Target: RNI-like superfamily protein from *Hibiscus trionum* (the sequence may be one domain of it): MTLSLIAEHLKENMDTLSKIVDCPPEIKIKFVAMSRRKQLLSDDFLISMANSSWSILDLPGSEVTDVGITKVAELCISLRALDMSRCKSITADGVSKLVQQCKALKTIRFGGCSLSEAWTH
Starting antibody Fv, heavy and light chains each numbered sequentially: VH: QVQLQESGGDLVKPGGSLRLSCAASGFTFSVDPMNWVRQAPGKGLEWLSSIISPVDTTNYADSVKGRFTISRDNAKNSLYLQMNSLRAEDTAVYYCARESYDIYDRDLDVYWGQGTLVTVSS VL: QSALTQPPSASGSPGQSVTISCTGTSSNVGYFDYVSWYQQHPGKAPKLMIYEVSKRPSGVPDRFSGSKSGNTASLTVSGLQAEDEADYFCSSYANSDTVVFGGGTKLTVL

This is the structural model for those sequences.
């Protein structure tokens, strides 16, 4: 089972995706959390679940990329804390774009390093 | 109160088939990942299969792939394991297990049923 | 043969600490930060004690702790009590979609 299989399945079942996207924000973040734990979290799934009311997002050890996190920065305007430690597919460029876009962000974890304050502008 | 109850364990001959059920109550069944895990008498735990929301992605251990099928019926709050081509090595207590993540406490727990015994013997 | 190696037994006296090891490979325990530990009393279903290497579910006493170094995860039970006498199993992802268990460790409280 590849990490992209959920996204492919959701694309093939557009009626199902529509109903999932309309779920309350707390159900959608639960889907993201459990998909991360089951190693099924993709950029496309994360983006489709993203909600402007999310304030804390935990993605450690996931396969999300710079594409996913920069799109989250655009969609999750209230995000104050983001953990993306041990995300092997995220680069310094993605982090820089995230910090530029997500002005409410106070706390960010990146790589395998300790907690840090939000990046300066 | 979260409760999980397995049923359908029986004595079957090698090559036979059996369908296990797991009835769930006390939670929103369709959201949490569900699992089957077995334990042969006096032995350790073996994960068999998972079904994962929201699109019911299924995964299987190599030992049962192609012979066992996990499914669920959200309207009935029930999880199933269809077991075909049974072997003596499939003799075990079969548990269903629910992975529950509390988004407010950011905390995981796993709830288990009591298990149902499957015996595969000539 | 279990995919993860645990000692078959461990023992300690009340109040002492006991550490149970779970050794895998760089492809499972060494790669994933998804090591879990389960406690099982005789005739009962397992109970989750530790997940994601070192996190405790609510209601699990803080005398249970988990850690990992290289390809080996460890469960430490401090302040050992009689009710801690049980079998303990570790688990890890073996790849992106499968889970493997250790063979179990019988913990005896002397």
């Amino acid at each position: 089972m590849t990490l992209s299989l959920i996204a492919e399945h959701l694309k093939e079942n557009m009626d199902t995706l529509s109903k999932i996207v309309d779920c309350p924000p707390e159900i959608k973040i639960k889907f993201v959390a459990m998909s991360r734990r089951k190693q099924l979290l993709s950029d496309d799934f994360l983006i489709s679940m993203a909600n402007s009311s999310w304030s804390i997002l935990d993605l450690p050890g996931s396969e999300v990329t710079d594409v996913g996190i920069t799109k989250v920065a655009e969609l999750c305007i209230s995000l104050r804390a983001l953990d993306m430690s041990r995300c092997k597919s995220i680069t310094a460029d993605g982090v820089s774009k995230l910090v530029q876009q997500c002005k409410a962000l106070k706390t960010i974890r990146f790589g395998g390093c300790s907690l840090s304050e939000a990046w300066t502008h | 109160q979260v409760q999980l109850q397995e049923s359908g364990g029986d004595l079957v001959k090698p090559g036979g088939s059996l369908r296990l059920s797991c009835a769930a109550s006390g939670f929103t069944f369709s959201v949490d990942p569900m699992n089957w895990v077995r334990q042969a008498p006096g032995k350790g735990l073996e994960w068999l299969s998972s079904i994962i929301s929201p699109v019911d992605t299924t995964n299987y251990a190599d030992s049962v792939k192609g012979r066992f099928t996990i499914s669920r019926d959200n309207a009935k709050n029930s999880l199933y394991l269809q077991m075909n081509s049974l072997r003596a090595e499939d003799t075990a207590v079969y548990y269903c297990a629910r992975e529950s993540y509390d988004i407010y406490d950011r905390d995981l727990d796993v709830y288990w049923g009591q298990g149902t015994l499957v015996t595969v013997s000539s | 043969q279990s995919a993860l190696t645990q000692p078959p037994s461990a023992s300690g006296s009340p109040g002492q600490s006991v550490t149970i090891s779970c050794t895998g490979t760089s492809s499972n325990v060494g790669y994933f930060d998804y090591v879990s530990w389960y406690q099982q009393h005789p005739g009962k279903a397992p109970k989750l004690m530790i997940y994601e290497v070192s996190k405790r579910p609510s209601g699990v006493p803080d005398r249970f702790s988990g850690s990992k170094s290289g390809n080996t995860a460890s469960l430490t039970v401090s302040g050992l009590q009689a009710e801690d006498e049980a079998d303990y199993f570790c688990s890890s992802y073996a790849n992106s979609d499968t889970v493997v268990f250790g063979g179990g460790t019988k913990l005896t409280v002397l």
All structures and effects described here were computed by a prediction model, not measured, and real binding may differ.

The first variant carried one replacement, light Tyr34Phe, in CDR-L1. In the starting design, Tyr34 hydrogen-bonded to target Arg36 and packed against target Arg37. The replacement was predicted to strengthen binding by a large margin, and the variant became the reference. Phe34 packed against both arginines, while heavy Leu108 gained packing on target Met34. An aromatic face against the arginines was probably useful even without the hydroxyl, although the contacts do not fully account for so large a gain.

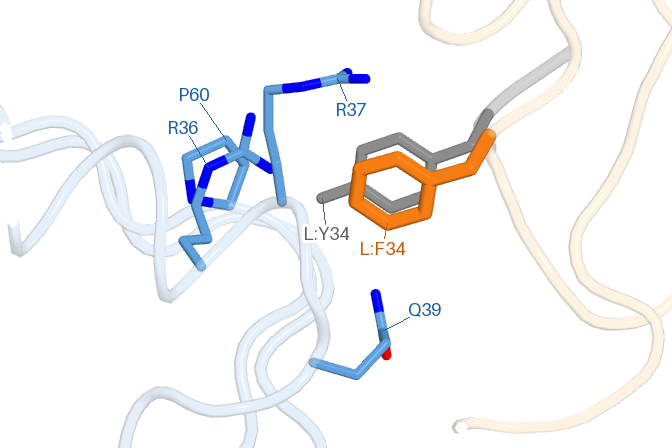
Light Tyr34Phe near target Arg36, Arg37, Gln39 and Pro60, with the old side chain in gray, the new one in orange and the target's residues in blue. In every panel, a dashed line is a polar contact in that particular model; the text counts only contacts that most of the models share.

The next variant combined heavy Val55Tyr, in CDR-H2, with light Val29Asp, in CDR-L1. Heavy Val55 had packed on target Asn13 and Leu17; light Val29 had no steady contact with the target. The pair was favored by the calculation, a plain improvement, and was carried forward as the reference. Tyr55 packed on target Asn13, Thr16 and Phe45, and light Tyr31 and the backbone of light Ser96 both gained contacts with target Gln39. Asp29 still touched nothing steadily. The larger aromatic side chain at heavy 55 likely covered more of the target, but the two replacements were not separated.

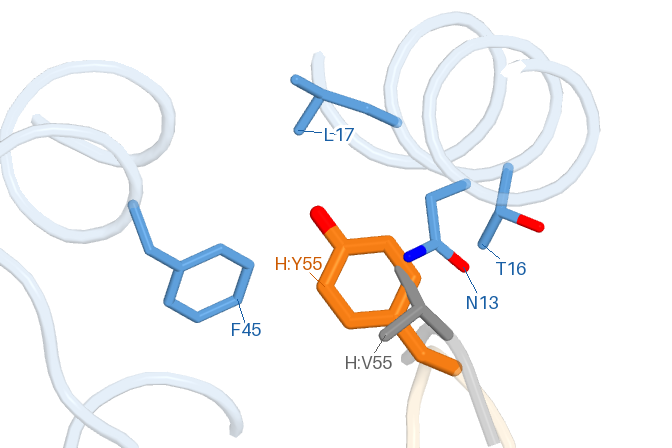
Heavy Val55Tyr near target Asn13, Thr16, Leu17 and Phe45.

Heavy Ser100Thr, in CDR-H3, was then tried alone. Ser100 had made no steady contact with the target. The variant was scored as practically equal to the reference, which was kept. Thr100 also lacked a steady contact, and the only gain lay elsewhere, a hydrogen bond from light Ser36 to target Arg37. A small change at a residue that does not touch the target would be expected to matter little.

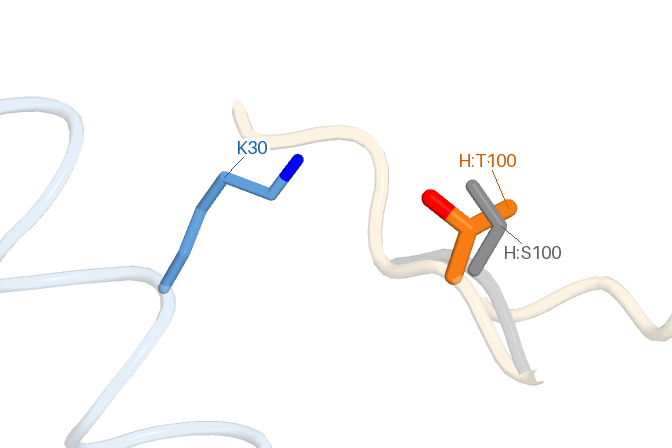
Heavy Ser100Thr, with target Lys30 drawn.

Heavy Arg106Asp was paired with light Phe34Gln. Arg106, in CDR-H3, packed on target Ile56 and formed a salt bridge with target Asp58; light Phe34 was by now only in loose contact with target Arg36 and Arg37. This variant was predicted to bind much more weakly, and the reference stood. Asp106 had no steady contact, whereas Gln34 packed on target Arg37 and hydrogen-bonded to its backbone. Heavy Glu99 lost its salt bridge with Arg37, and heavy Ile103 its packing on target Glu26 and Lys30. An acidic residue placed opposite Asp58 would tend to be repelled, which may explain part of the loss.

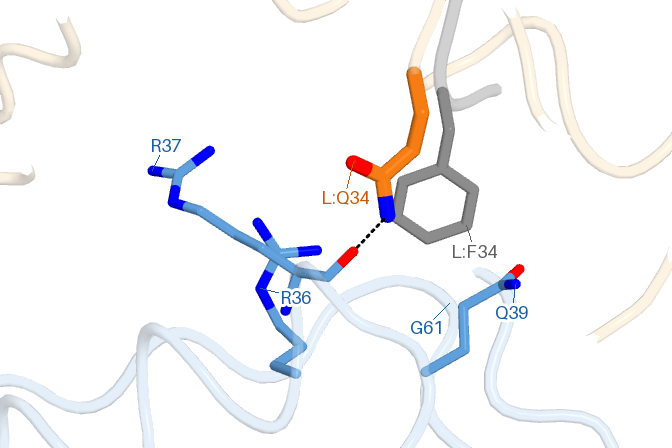
Light Phe34Gln near target Arg36, Arg37, Gln39 and Gly61.

Two acidic residues were replaced together in heavy Glu99Tyr and light Glu52Gln. In the reference, heavy Glu99 (CDR-H3) formed salt bridges with target Arg37 and Lys38, and light Glu52 (CDR-L2) with target Arg36 and Arg37. The variant was far inferior by the score and was not kept. Its binding pose was too uncertain for new contacts to be read. Removing two negative charges from a strongly basic patch is a likely cause, though the share of each is unknown.

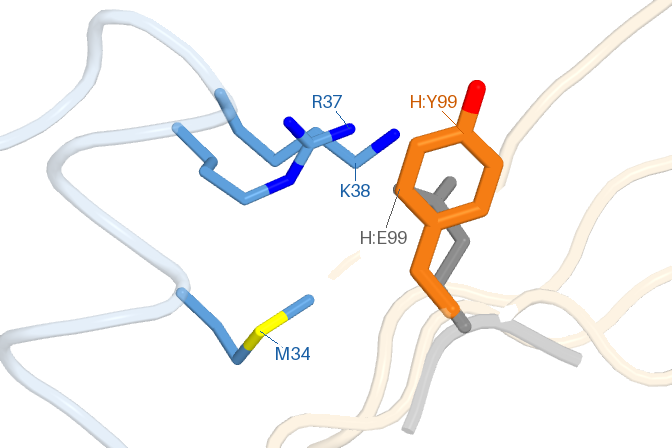
Heavy Glu99Tyr, laid onto the earlier design's pose, near target Met34, Arg37 and Lys38.

Heavy Tyr55Ser came with light Tyr31Arg. Tyr55 packed on target Asn13, Thr16 and Phe45, and light Tyr31, in CDR-L1, on target Gln39. The calculation strongly disfavored the combination, so the reference was unchanged. No reliable placement was predicted for either new side chain. Serine is probably too small to replace the tyrosine's packing, but the arginine may have contributed as well.

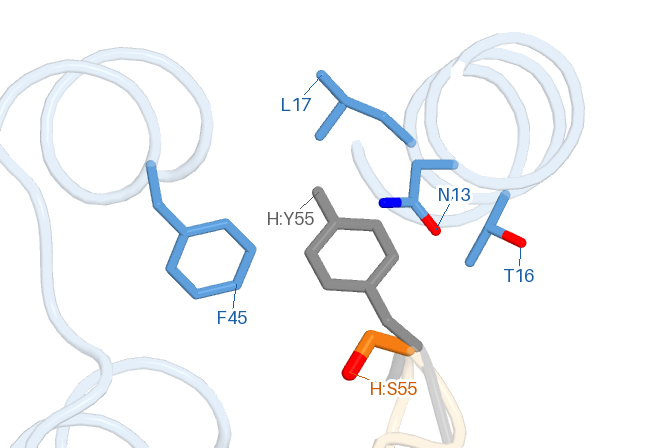
Heavy Tyr55Ser, laid onto the earlier design's pose, near target Asn13, Thr16, Leu17 and Phe45.

Heavy Ile52Phe, in CDR-H2, was joined to light Tyr51Leu, in the framework. Ile52 packed on target Lys38 and Leu40, while light Tyr51 made only slight contact with target Arg37. Binding was predicted to weaken greatly, and the reference remained in place. The model did not settle on a trustworthy interface. The bulkier phenylalanine may have fitted poorly where isoleucine had sat, but the result does not separate it from the framework change.

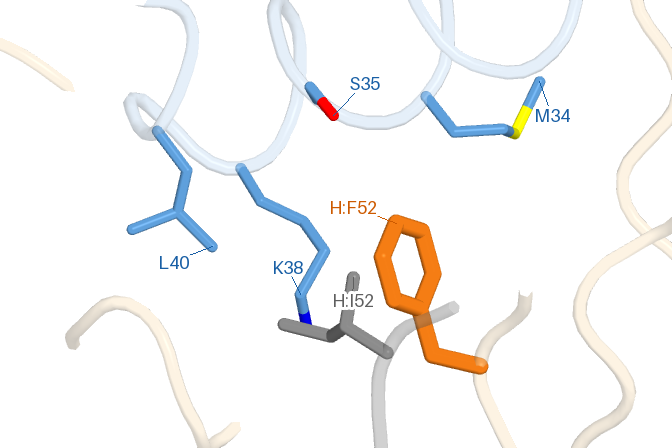
Heavy Ile52Phe near target Met34, Ser35, Lys38 and Leu40.

In another variant, heavy Arg106Phe was combined with light Glu52Pro. The reference residues were both charged: Arg106 paired with target Asp58 and packed on Ile56, and Glu52 paired with target Arg36 and Arg37. The variant was predicted to bind far more weakly and was set aside. Its contacts could not be assigned with confidence. Neither phenylalanine nor proline can form a salt bridge, so lost charge pairing is the simplest explanation.

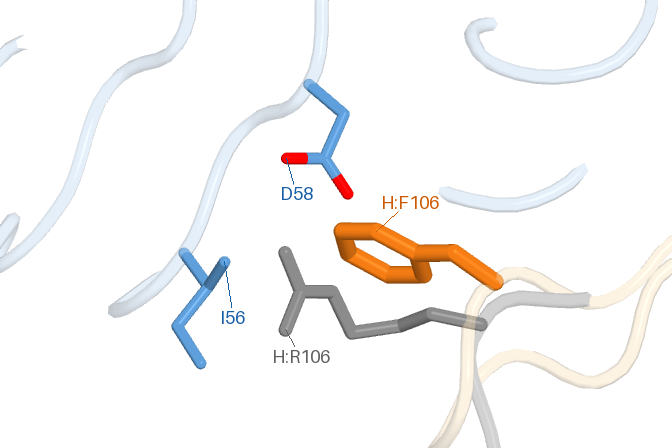
Heavy Arg106Phe, laid onto the earlier design's pose, near target Ile56 and Asp58.

Light Asp33Tyr was tested with light Tyr51Leu. Asp33, in CDR-L1, formed a salt bridge with target Arg86, and Tyr51 again had only its slight contact with Arg37. By the score the variant was greatly inferior, leaving the reference as it was. No dependable pose emerged. Tyrosine cannot supply the negative charge that faced Arg86, a probable factor, although Tyr51Leu could also have done harm.

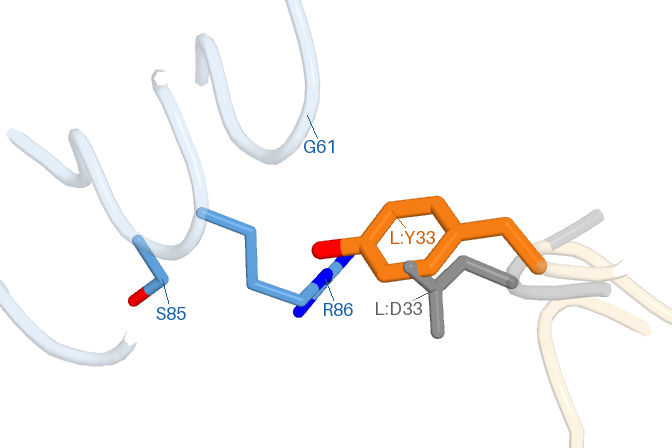
Light Asp33Tyr, laid onto the earlier design's pose, near target Gly61, Ser85 and Arg86.

Heavy Tyr55Arg was introduced together with light Asn95Val, in CDR-L3. Tyr55 held its packing on target Asn13, Thr16 and Phe45; Asn95 lightly touched target Gln39. The pair was disfavored by the calculation, plainly though not drastically, and was not adopted. Arg55 made only loose contacts with target Leu17, Ile20 and Phe45, and Val95 made none that were steady. Light Asp97 gained packing on Gln39, but the backbone hydrogen bond of light Ser96 to that residue was lost. A charged, flexible arginine was probably a poorer packing partner here than tyrosine.

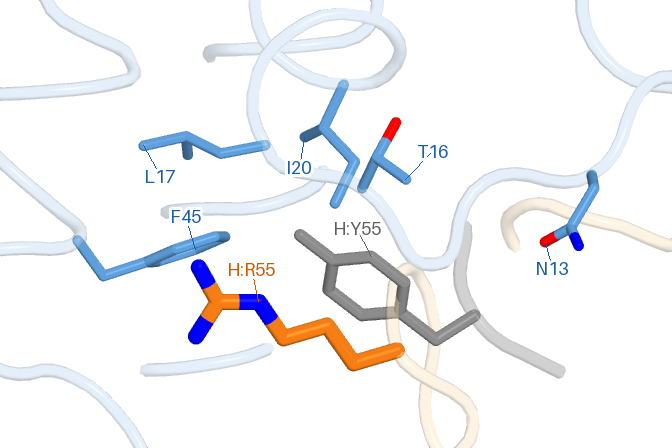
Heavy Tyr55Arg near target Asn13, Thr16, Leu17, Ile20 and Phe45.

Heavy Leu108Gln, in CDR-H3, accompanied light Ser96Thr, in CDR-L3. Leu108 packed on target Met34 and Arg37, and the backbone of Ser96 hydrogen-bonded to target Gln39. The predicted effect was a severe weakening, and the reference was retained. No new contacts could be read with confidence. Polar glutamine was likely a poor substitute for leucine beside Met34, but the threonine's effect is unresolved.

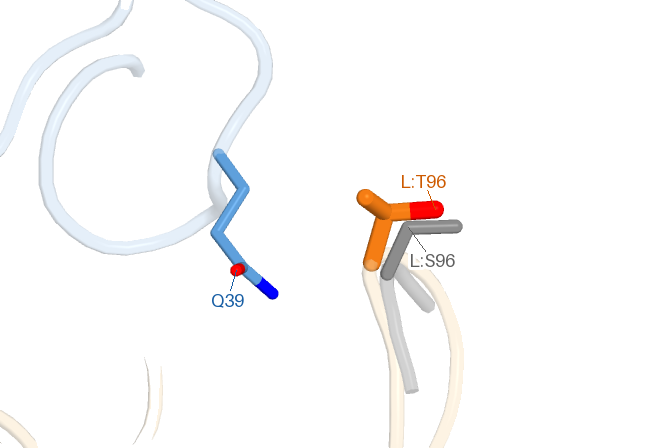
Light Ser96Thr, laid onto the earlier design's pose, near target Gln39.

Two heavy-chain replacements followed, Val31Met in CDR-H1 and Leu108Glu in CDR-H3. Val31 packed on target Lys30 and Phe31; Leu108 packed on Met34 and Arg37. Together they were scored far below the reference, which stayed. The predicted pose was again unreliable. Glutamate could in principle attract Arg37, yet it gives up leucine's nonpolar surface, and that may have cost more.

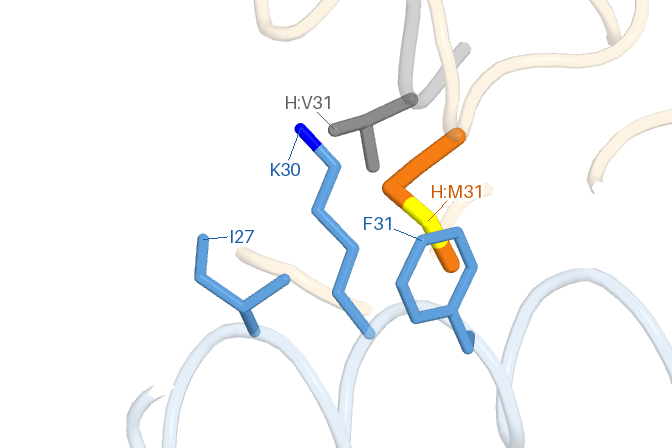
Heavy Val31Met, laid onto the earlier design's pose, near target Ile27, Lys30 and Phe31.

Heavy Tyr55Gln was paired with light Tyr93Phe, in CDR-L3. Besides the packing of heavy Tyr55 on Asn13, Thr16 and Phe45, the reference had light Tyr93 packed on Gln39 and hydrogen-bonded through its side chain to the backbone of target Arg37. The variant was predicted to bind much more weakly and was dropped. Its interface was not confidently placed. Phenylalanine has no hydroxyl with which to keep that hydrogen bond, and this may have added to the loss of the aromatic ring at heavy 55.

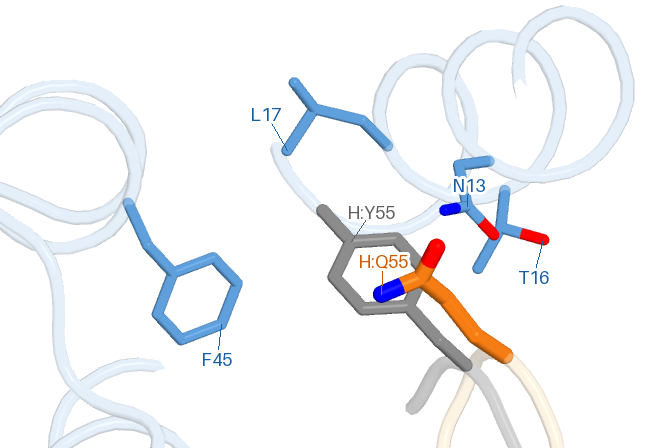
Heavy Tyr55Gln, laid onto the earlier design's pose, near target Asn13, Thr16, Leu17 and Phe45.

Light Phe34Tyr, which restored the starting residue, was combined with light Ser96Arg. Phe34 had only loose contact with target Arg36 and Arg37, and Ser96 had its backbone hydrogen bond to Gln39. The variant was superior by the score, a plain gain, and replaced the reference. Tyr34 lay loosely against target Arg36, Arg37, Gln39, Pro60 and Gly61. Arg96 kept the backbone hydrogen bond, added one from its side chain to the backbone of Gln39, and formed a salt bridge with target Glu63. That new charge pair is a plausible source of the gain, though the two replacements were not tested apart.

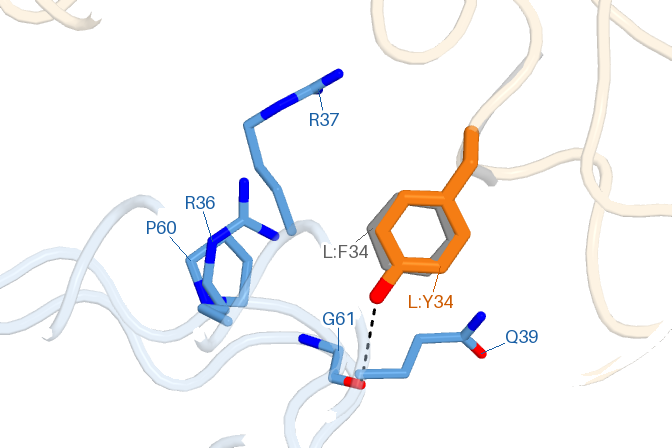
Light Phe34Tyr near target Arg36, Arg37, Gln39, Pro60 and Gly61.

Heavy Ile52Tyr was tried with heavy Tyr55Val, the latter a return to the starting residue. Ile52 packed on target Lys38 and Leu40, and Tyr55 on Asn13, Thr16 and Phe45. Binding was predicted to be greatly weakened, and the reference was not replaced. Tyr52 packed on target Met34, Ser35 and Lys38 and hydrogen-bonded to Ser35 and to the backbones of Phe31 and Ser35. Val55 kept only Asn13 and Thr16, and heavy Ser53 lost its packing on Phe31. The added hydrogen bonds do not explain the result; the lost nonpolar packing on Leu40 and Phe45 may.

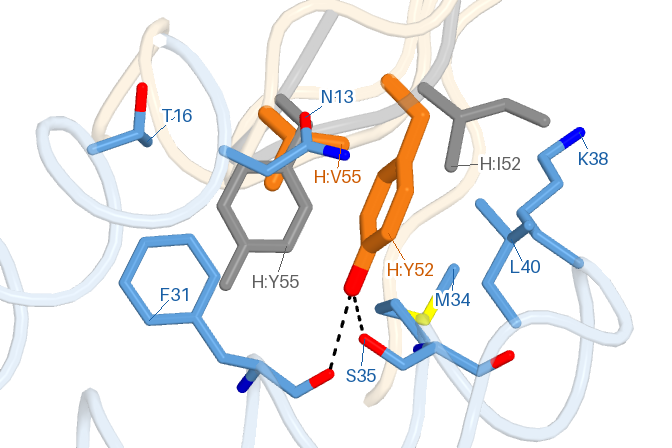
Heavy Ile52Tyr and Tyr55Val near target Asn13, Thr16, Phe31, Met34, Ser35, Lys38 and Leu40.

The best design overall was therefore the variant with light Tyr34 and Arg96. It differed from the start by heavy Val55Tyr, light Val29Asp and light Ser96Arg, and was predicted to bind far more tightly than the starting design.
Final antibody Fv: VH: QVQLQESGGDLVKPGGSLRLSCAASGFTFSVDPMNWVRQAPGKGLEWLSSIISPYDTTNYADSVKGRFTISRDNAKNSLYLQMNSLRAEDTAVYYCARESYDIYDRDLDVYWGQGTLVTVSS VL: QSALTQPPSASGSPGQSVTISCTGTSSNDGYFDYVSWYQQHPGKAPKLMIYEVSKRPSGVPDRFSGSKSGNTASLTVSGLQAEDEADYFCSSYANRDTVVFGGGTKLTVL

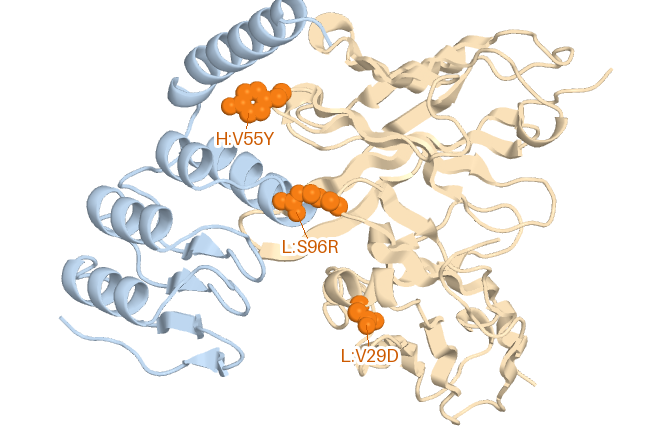
The whole final complex, with the target in pale blue, the binder in pale orange and the side chains that differ from the start as orange spheres.

The predictions favored a binder that matched a basic target surface with acidic side chains: heavy Glu99 facing Arg37 and Lys38, light Glu52 facing Arg36 and Arg37, and light Asp33 facing Arg86. Where the target was acidic, the need was reversed, with heavy Arg106 pairing with Asp58 and light Arg96 with Glu63. Every variant that removed one of the first four charges scored far worse, but always alongside a second replacement. At heavy 55, tyrosine suited the patch formed by Asn13, Thr16 and Phe45; serine, glutamine, arginine and valine all appeared in poorer variants, arginine in the least severe. Heavy 52 favored isoleucine over phenylalanine or tyrosine, and heavy 108 favored leucine over glutamine or glutamate, again with companion changes present. At light 34, an aromatic residue was favored; phenylalanine was better when tested alone, yet tyrosine returned in the best design beside Arg96, so the choice between them remains open. Light Tyr93 appeared worth keeping for its hydrogen bond to the backbone of Arg37. The predictions advise against giving up these charge pairs, or trading the nonpolar contacts of the heavy chain for polar ones.